Edits to a minibinder against fungal cofilin

A methionine on one of cofilin's helices lay at the centre of this site, with a positively charged arginine about one turn away. The target was fungal cofilin, an actin-binding protein, and the binder was a 68-residue design with three helices. Every structure and outcome here reflects a computed view of the interface, and none was measured in a lab.

Target sequence: MSSGVAVNDECIQLYEELKIRKKYKYIIFKLNDTNSEIIVEKSAETADYDDFLAQLPADEPRYAVYDFDYEKGGEGKRSKITFYAWVPDTSKVRHKMVYASSKDALRRNLVGIAIEVQGTDSSEVDYETVLDKANRSA

Starting binder sequence: QFPSYTEAEIVDMANNGRSFPPVAKRAFLEYFARAIEVVNGGKAVDLAEFEREVAEEFKDDEEAYRAQ

Co-folded model of the target and the binder:
């Protein structure tokens, strides 16, 4: 599915720094003020998972990536890059429409995503839910 | 592969939907309902309820359009 929405080069540049250099723990993306371009809203070099989740507005959509660290029983430390489509049920319908139809424009540029998560409320993105997804993938 | 739309295009299409044949209006709603189902984890979107939400959300834009 294609989008008339552009993707700012900074989105790709910071994602590559997260993936290749582990520079960022998370990156939050949003549409700009006219909903015509996906831009970086914020990033952090360190964060626990709850600090990351606190950056997702309760009633506005976002996209995000988080470098999800976990331990897989007996096998030691693992990490998987997790992509989030955060589209809360309480967001405006026009924002749901634009974010839903623009996801693939961003996503196809993010090579190396191991887990995709769709979130309409906090229970769908909480630590245990994502941990379960990470453990199921091997 | 369907093109996606900016917010301005969505507002324009919602306002012009009063002039569209019913098949074109339905296709517009189905496209976005299906896109939303992808980002909500596959939960079904009721098209009748979605149509009402779109109409309510864009009614201020319709009022501005009519007043011009």
């Amino acid at each position: 599915m294609s989008s008339g929405v552009a993707v700012n080069d900074e989105c790709i540049q910071l994602y590559e720094e997260l993936k290749i250099r582990k520079k960022y723990k998370y990156i939050i993306f949003k549409l700009n003020d006219t909903n015509s371009e996906i831009i970086v809203e914020k990033s952090a070099e360190t964060a626990d998972y709850d600090d990351f989740l606190a950056q997702l507005p309760a009633d506005e959509p976002r996209y995000a990536v988080y470098d999800f660290d976990y331990e897989k029983g007996g096998e030691g430390k693992r990490s998987k890059i997790t992509f989030y489509a955060w589209v809360p049920d309480t967001s405006k319908v026009r924002h749901k429409m634009v974010y839903a139809s623009s996801k693939d424009a961003l996503r196809r540029n993010l090579v190396g995503i191991a887990i995709e998560v769709q979130g309409t409320d906090s229970s769908e993105v909480d630590y245990e839910t994502v941990l379960d997804k990470a453990n199921r993938s091997a | 592969q369907f093109p996606s739309y900016t917010e301005a295009e969505i507002v324009d299409m919602a306002n012009n939907g009063r002039s569209f044949p019913p098949v074109a209006k339905r296709a517009f709603l189905e496209y976005f309902a299906r896109a939303i189902e992808v980002v909500n984890g596959g939960k079904a979107v009721d098209l009748a309820e979605f149509e009402r939400e779109v109409a309510e959300e864009f009614k201020d834009d319709e009022e501005a359009y009519r007043a011009q």

In the starting model, the binder's I10, F28, F32, F50 and F58 surrounded that methionine, cofilin's M97, while its E7, E57 and D61 formed salt bridges with the arginine, R94. All edits were to the binder, each made on the best design so far, called the current lead.

Trial 1. With I36->R, the predicted association with cofilin was strongly disfavored relative to the starting design. I36, in the binder's second helix, had packed against the target's K96 and A100, whereas the variant could not be placed with confidence. Arginine probably suited this spot poorly because it replaced a nonpolar contact with a positive charge beside a lysine. The edit was dropped.

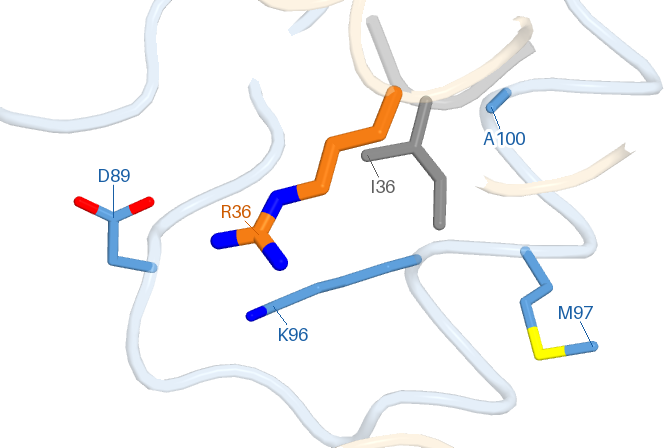
I36->R, with the old side chain in gray, the new one in orange, and cofilin's D89, K96, M97 and A100 in blue. Here and below, any dashes link polar atoms that lie close in one sampled model; a bond that most other predictions lack is treated as absent in the text.

Trial 2. A55->V appeared inconsequential for predicted binding. Neither side chain at this third-helix position kept up any contact with cofilin, so the added nonpolar bulk presumably had nothing to cover. The starting design remained the current lead.

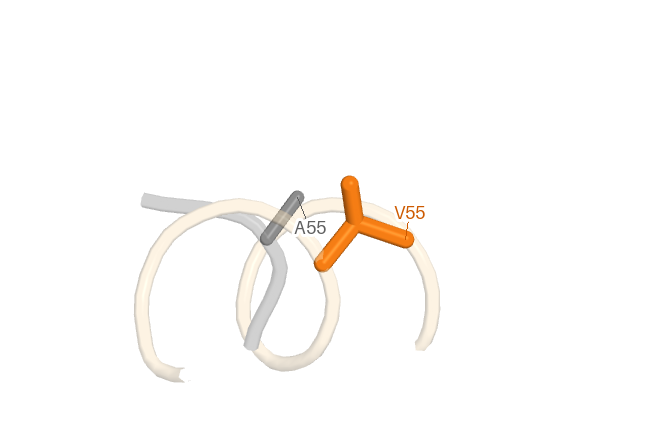
A55->V, with no target residue near enough to draw.

Trial 3. The pair E7->Y + V54->N was predicted to underperform the current lead by a wide margin. E7, in the first helix, had hydrogen-bonded to cofilin's N35 and paired with its R94, while V54, in the third, had only grazed the target's V93 and M97. No reliable binding arrangement emerged for the variant. Losing the salt bridge or putting a polar amide beside nonpolar side chains could each have been responsible. Neither edit was kept.

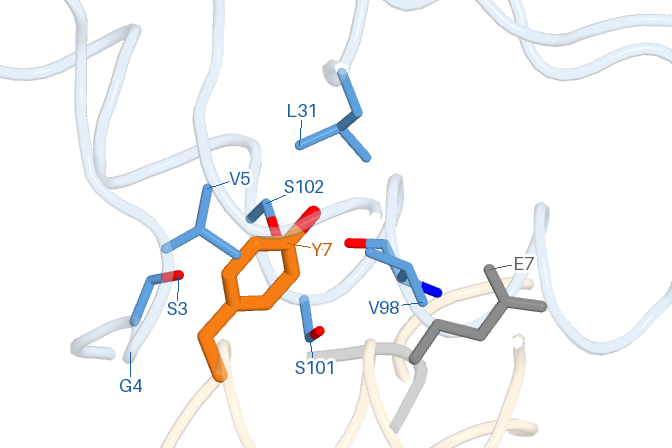
E7->Y, with the variant laid onto the earlier pose, near cofilin's S3, G4, V5, V98, S101 and S102.

Trial 4. For the binder carrying Y65->F, the modelled association was on par with the current lead. This third-helix residue made no lasting target contact with or without its hydroxyl group, which likely explained the indifference. Y65 stayed.

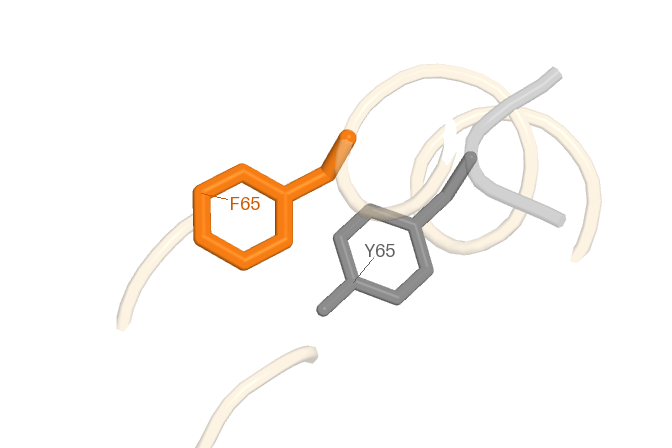
Y65->F, with no cofilin residue within drawing range.

Trial 5. F2->W + F32->V appeared detrimental to predicted binding. Position 2, in the binder's opening loop, had no steady target contact either way. In the second helix, F32 had spanned cofilin's M97 and S101, but valine reached only M97. The binder shifted, bringing its I10 onto the target's S101 and breaking the contacts from its T6 and E7 to the target's S36 and N35. The smaller side chain may have left a gap, although the edits were not separated. Both were discarded.

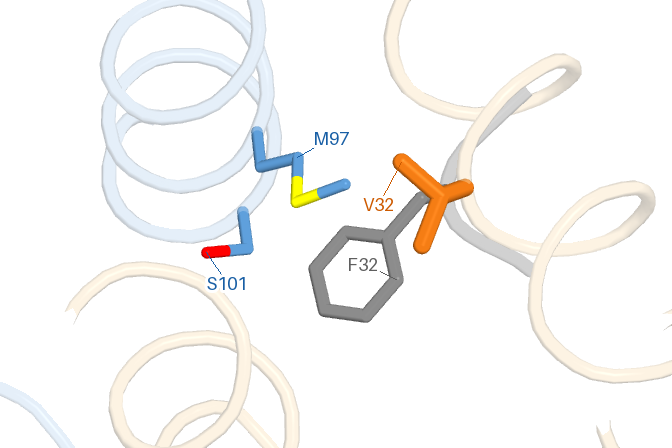
F32->V beside cofilin's M97 and S101.

Trial 6. The pair P3->K + K25->Y outperformed the current lead in the prediction. In the opening loop, P3 had brushed cofilin's S2, and K3 brushed its S101 instead. Position 25, in the second helix, stayed clear of the target. The backbone of the binder's F2 gained a hydrogen bond to cofilin's D104, perhaps because removing proline freed the loop, but neither edit could be credited alone. Both were carried forward in the new lead.

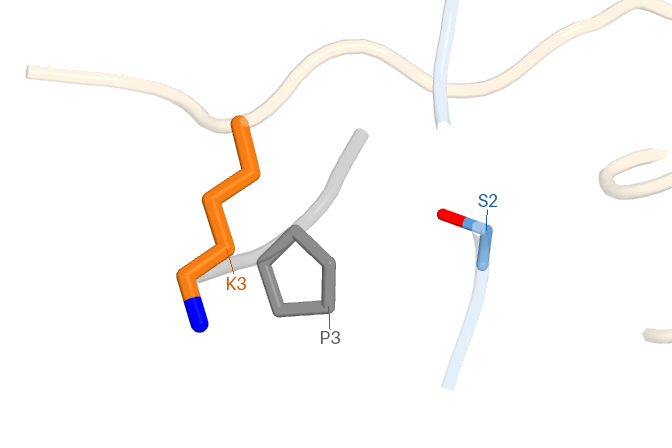
P3->K near cofilin's S2.

Trial 7. With F50->Y, the computed association was heavily disfavored relative to the current lead. F50, in the third helix, had rested on cofilin's M97, and the tyrosine variant found no dependable pose. The only addition was a hydroxyl, which suggested a snug nonpolar environment with no room or hydrogen-bond partner for it. F50 was retained.

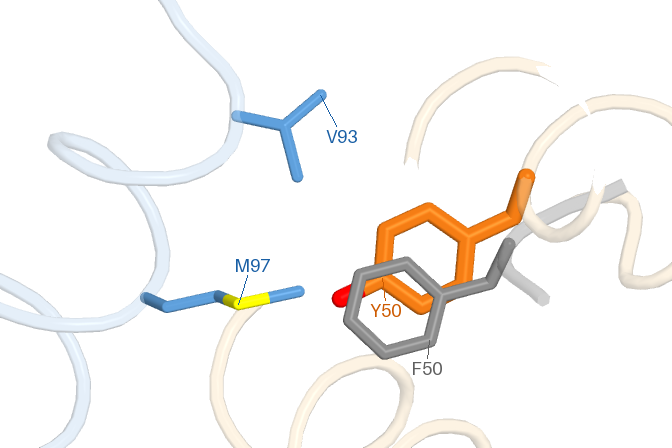
F50->Y beside cofilin's V93 and M97.

Trial 8. E49->A appeared to make no real difference to predicted binding. Although it was next to F50 in the third helix, this position held no steady contact with cofilin as glutamate or alanine, so its charge was probably dispensable. The current lead was unchanged.

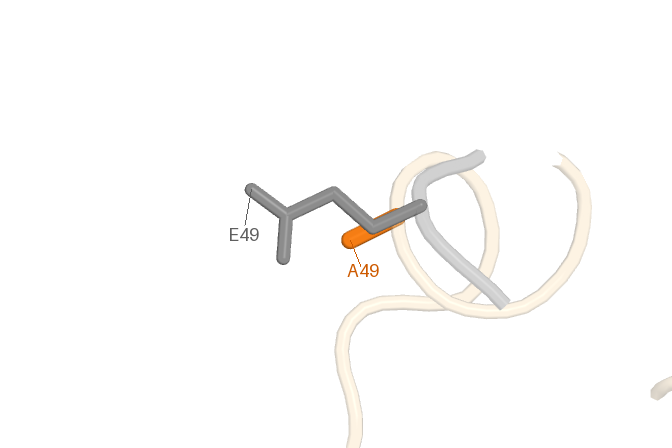
E49->A, with no target residue close enough to show.

Trial 9. N40->F was predicted to fall far short of the current lead. N40, in the second helix, had lightly touched cofilin's Q118 and T120, and the variant's placement became uncertain. A large ring may have crowded this polar edge of the site, where a small amide had fitted. The edit was not adopted.

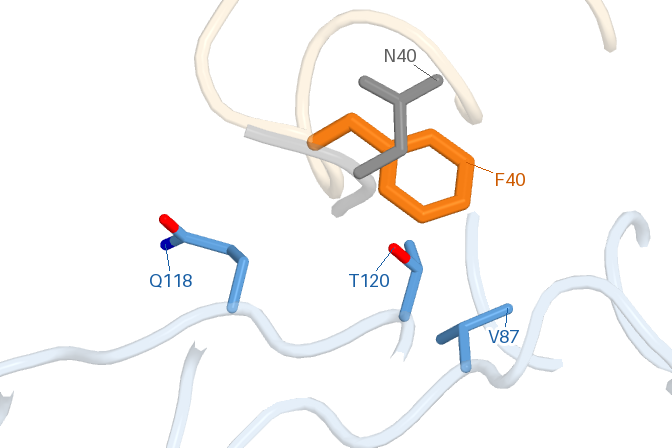
N40->F near cofilin's V87, Q118 and T120.

Trial 10. For the binder carrying E9->W, the predicted association was less favorable than for the current lead. E9, in the first helix, had skimmed S3 and G4 at cofilin's N-terminus, and tryptophan kept neither contact. The pose moved: the binder's M13 and N15 reached the target's M97 and T34, but its F2 and S4 lost their hydrogen bonds to the target's D104 and V5. Glutamate may have helped hold the two chains' N-terminal segments together, and it stayed.

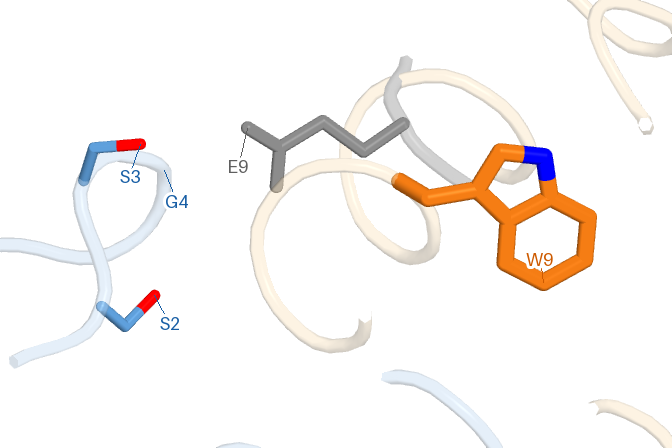
E9->W near cofilin's S2, S3 and G4.

Trial 11. P21->D appeared beneficial to predicted binding. Position 21, in the loop between the first two helices, made no steady target contact in either form, and the binder's I36 lost its packing on cofilin's A100. The contacts did not explain the gain. D21 was carried forward in the new lead.

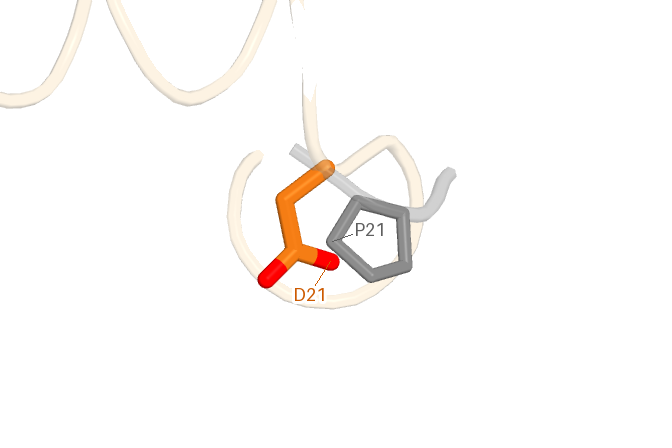
P21->D, with no cofilin residue near enough to draw.

Trial 12. The pair K3->P + F32->V underperformed the current lead in the prediction. K3 had grazed cofilin's S3, G4 and S101, and the restored proline grazed only S101. V32 again held the target's M97 but missed S101. The binder's I36 regained the target's A100, while its E53 left the target's V93. The parallel with trial 5 cast suspicion on valine, though the edit was again not isolated. Neither change was kept.

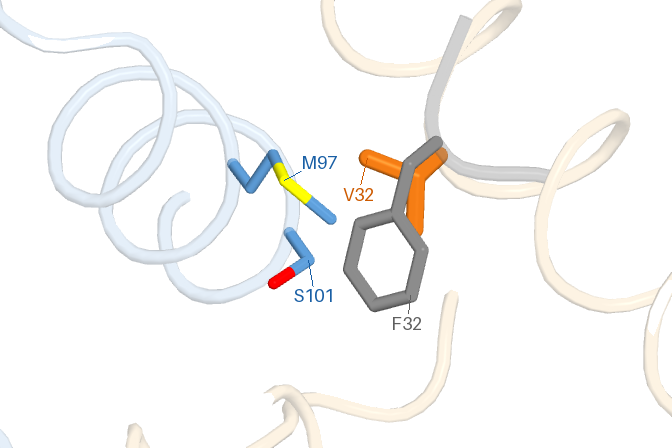
F32->V with cofilin's M97 and S101.

Trial 13. With E7->D, the modelled association was disfavored relative to the current lead. Aspartate preserved the salt bridge to cofilin's R94 and a hydrogen bond to its N35, but lost the packing on R94 and the backbone-to-backbone bond with N35. The binder's F2 also let go of the target's D104, and its S4 of V5 and S102, although its Y31 reached the target's S101. Charge alone seemed insufficient here, with glutamate's extra methylene likely setting the spacing. E7 stayed.

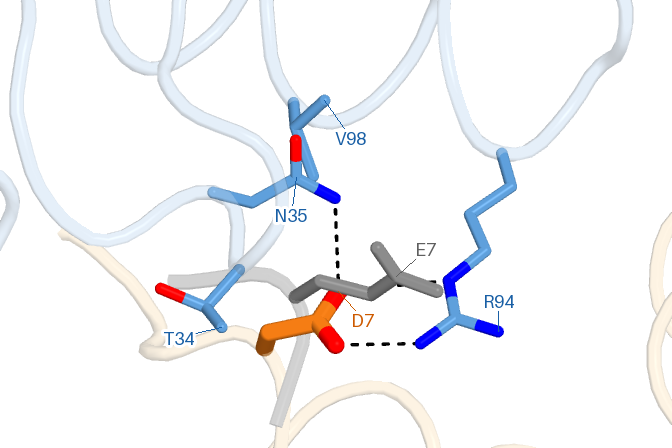
E7->D among cofilin's T34, N35, R94 and V98.

Trial 14. V11->D + D61->E appeared highly detrimental to predicted binding. V11, in the first helix, had only brushed cofilin's R94, whereas D11 formed a salt bridge with it. E61, in the third helix, kept the bridge D61 had made, and the binder's E57 rearranged its hydrogen bonds around the target's V93 and R94. Another acid may have crowded like charges around the arginine, or the longer E61 may have fitted poorly. Both edits were dropped despite the added salt bridge.

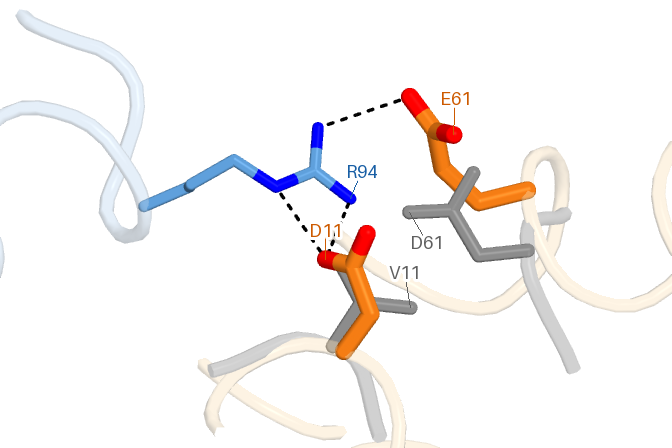
V11->D + D61->E around cofilin's R94, with the old binder laid onto the new pose.

Trial 15. The pair E9->S + F28->L was predicted to trail the current lead by a large margin. In this lead, E9 had packed on cofilin's S3 and hydrogen-bonded to its G4 backbone, and F28, in the second helix, had packed on its M97. Both replacements lost contact, plausibly for lack of reach. The binder slid, its E7 and I10 meeting the target's S3 while its F2 and S4 lost their hydrogen bonds, as in trial 10. Each edit's share was unknown, and neither was kept.

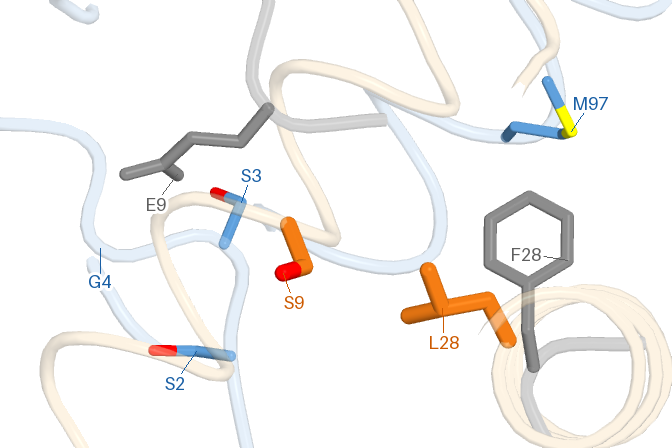
E9->S + F28->L with cofilin's S2, S3, G4 and M97.

Trial 16. For the binder carrying N16->R, the predicted association was favored over the current lead. Neither residue at this first-helix position had a steady target contact, but the binder's E57 gained a hydrogen bond to the backbone of cofilin's V93. Any effect was presumably indirect, and the contacts did not reveal its route. R16 was carried forward in the new lead.

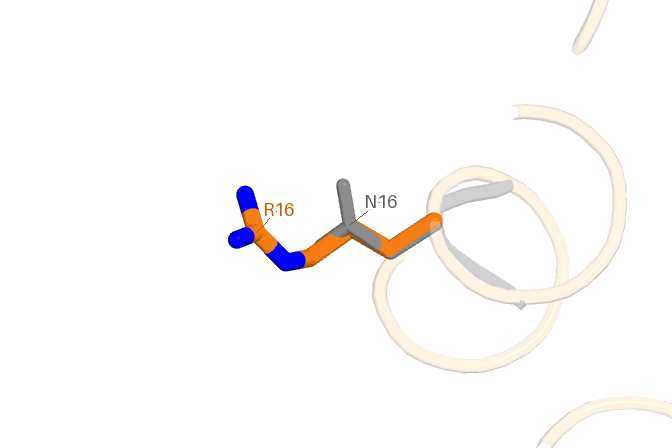
N16->R, with no target residue within drawing range.

Trial 17. I36->L appeared neutral for predicted binding. I36 had packed on cofilin's K96, and leucine reached both K96 and A100, while the binder's V39 and E53 lost the target's A85 and V93. Set beside trial 1, this suggested that the position tolerated a change of shape if it stayed aliphatic. I36 was retained.

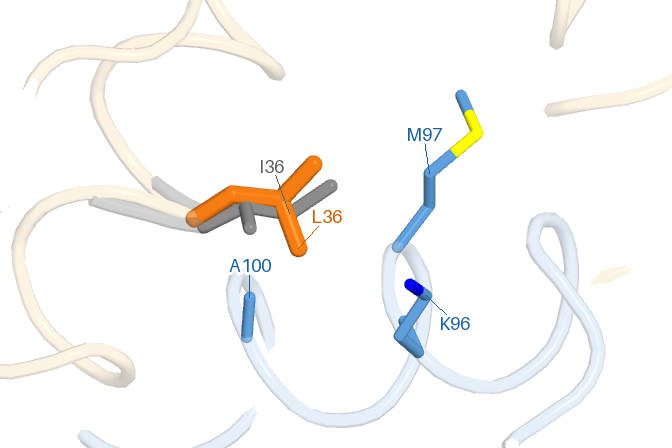
I36->L beside cofilin's K96, M97 and A100.

The best design overall came from trial 16 and carried P3->K + N16->R + P21->D + K25->Y. It had a confidently modelled interface and was predicted to bind far better than the start, although none of its new side chains made a firm target contact.

Final binder sequence: QFKSYTEAEIVDMANRGRSFDPVAYRAFLEYFARAIEVVNGGKAVDLAEFEREVAEEFKDDEEAYRAQ

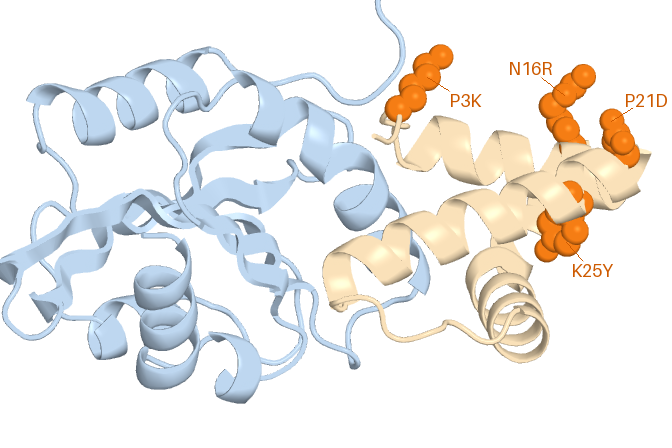
The final complex, with cofilin in pale blue, the binder in pale orange, and the side chains that differ from the start as orange spheres.

The predictions favored a nonpolar cover over cofilin's M97, supplied by the binder's I10, F28, F32, F50 and F58. Phenylalanine was preferred to tyrosine at 50, and smaller side chains at 28 and 32 fared worse, though only in paired edits. Beside this core, the models favored isoleucine or leucine at binder position 36 against the target's K96, and disfavored arginine there and a bulky ring at 40. The binder's A35 and V39 extended the packing over the target's A100, and its K43 paired with the target's E124.

Around cofilin's R94, the favored arrangement was the binder's E7, E57 and D61, with glutamate's full length at 7. An extra acid at 11 combined with a longer one at 61 was strongly disfavored. The predictions also favored keeping the binder's E9 against cofilin's N-terminus, along with the hydrogen bonds from the binder's F2 and S4 to the target's D104 and V5. The edits tried at binder positions 49, 55 and 65 mattered little, while the predicted gains came from outside the core, largely for reasons the contacts left open.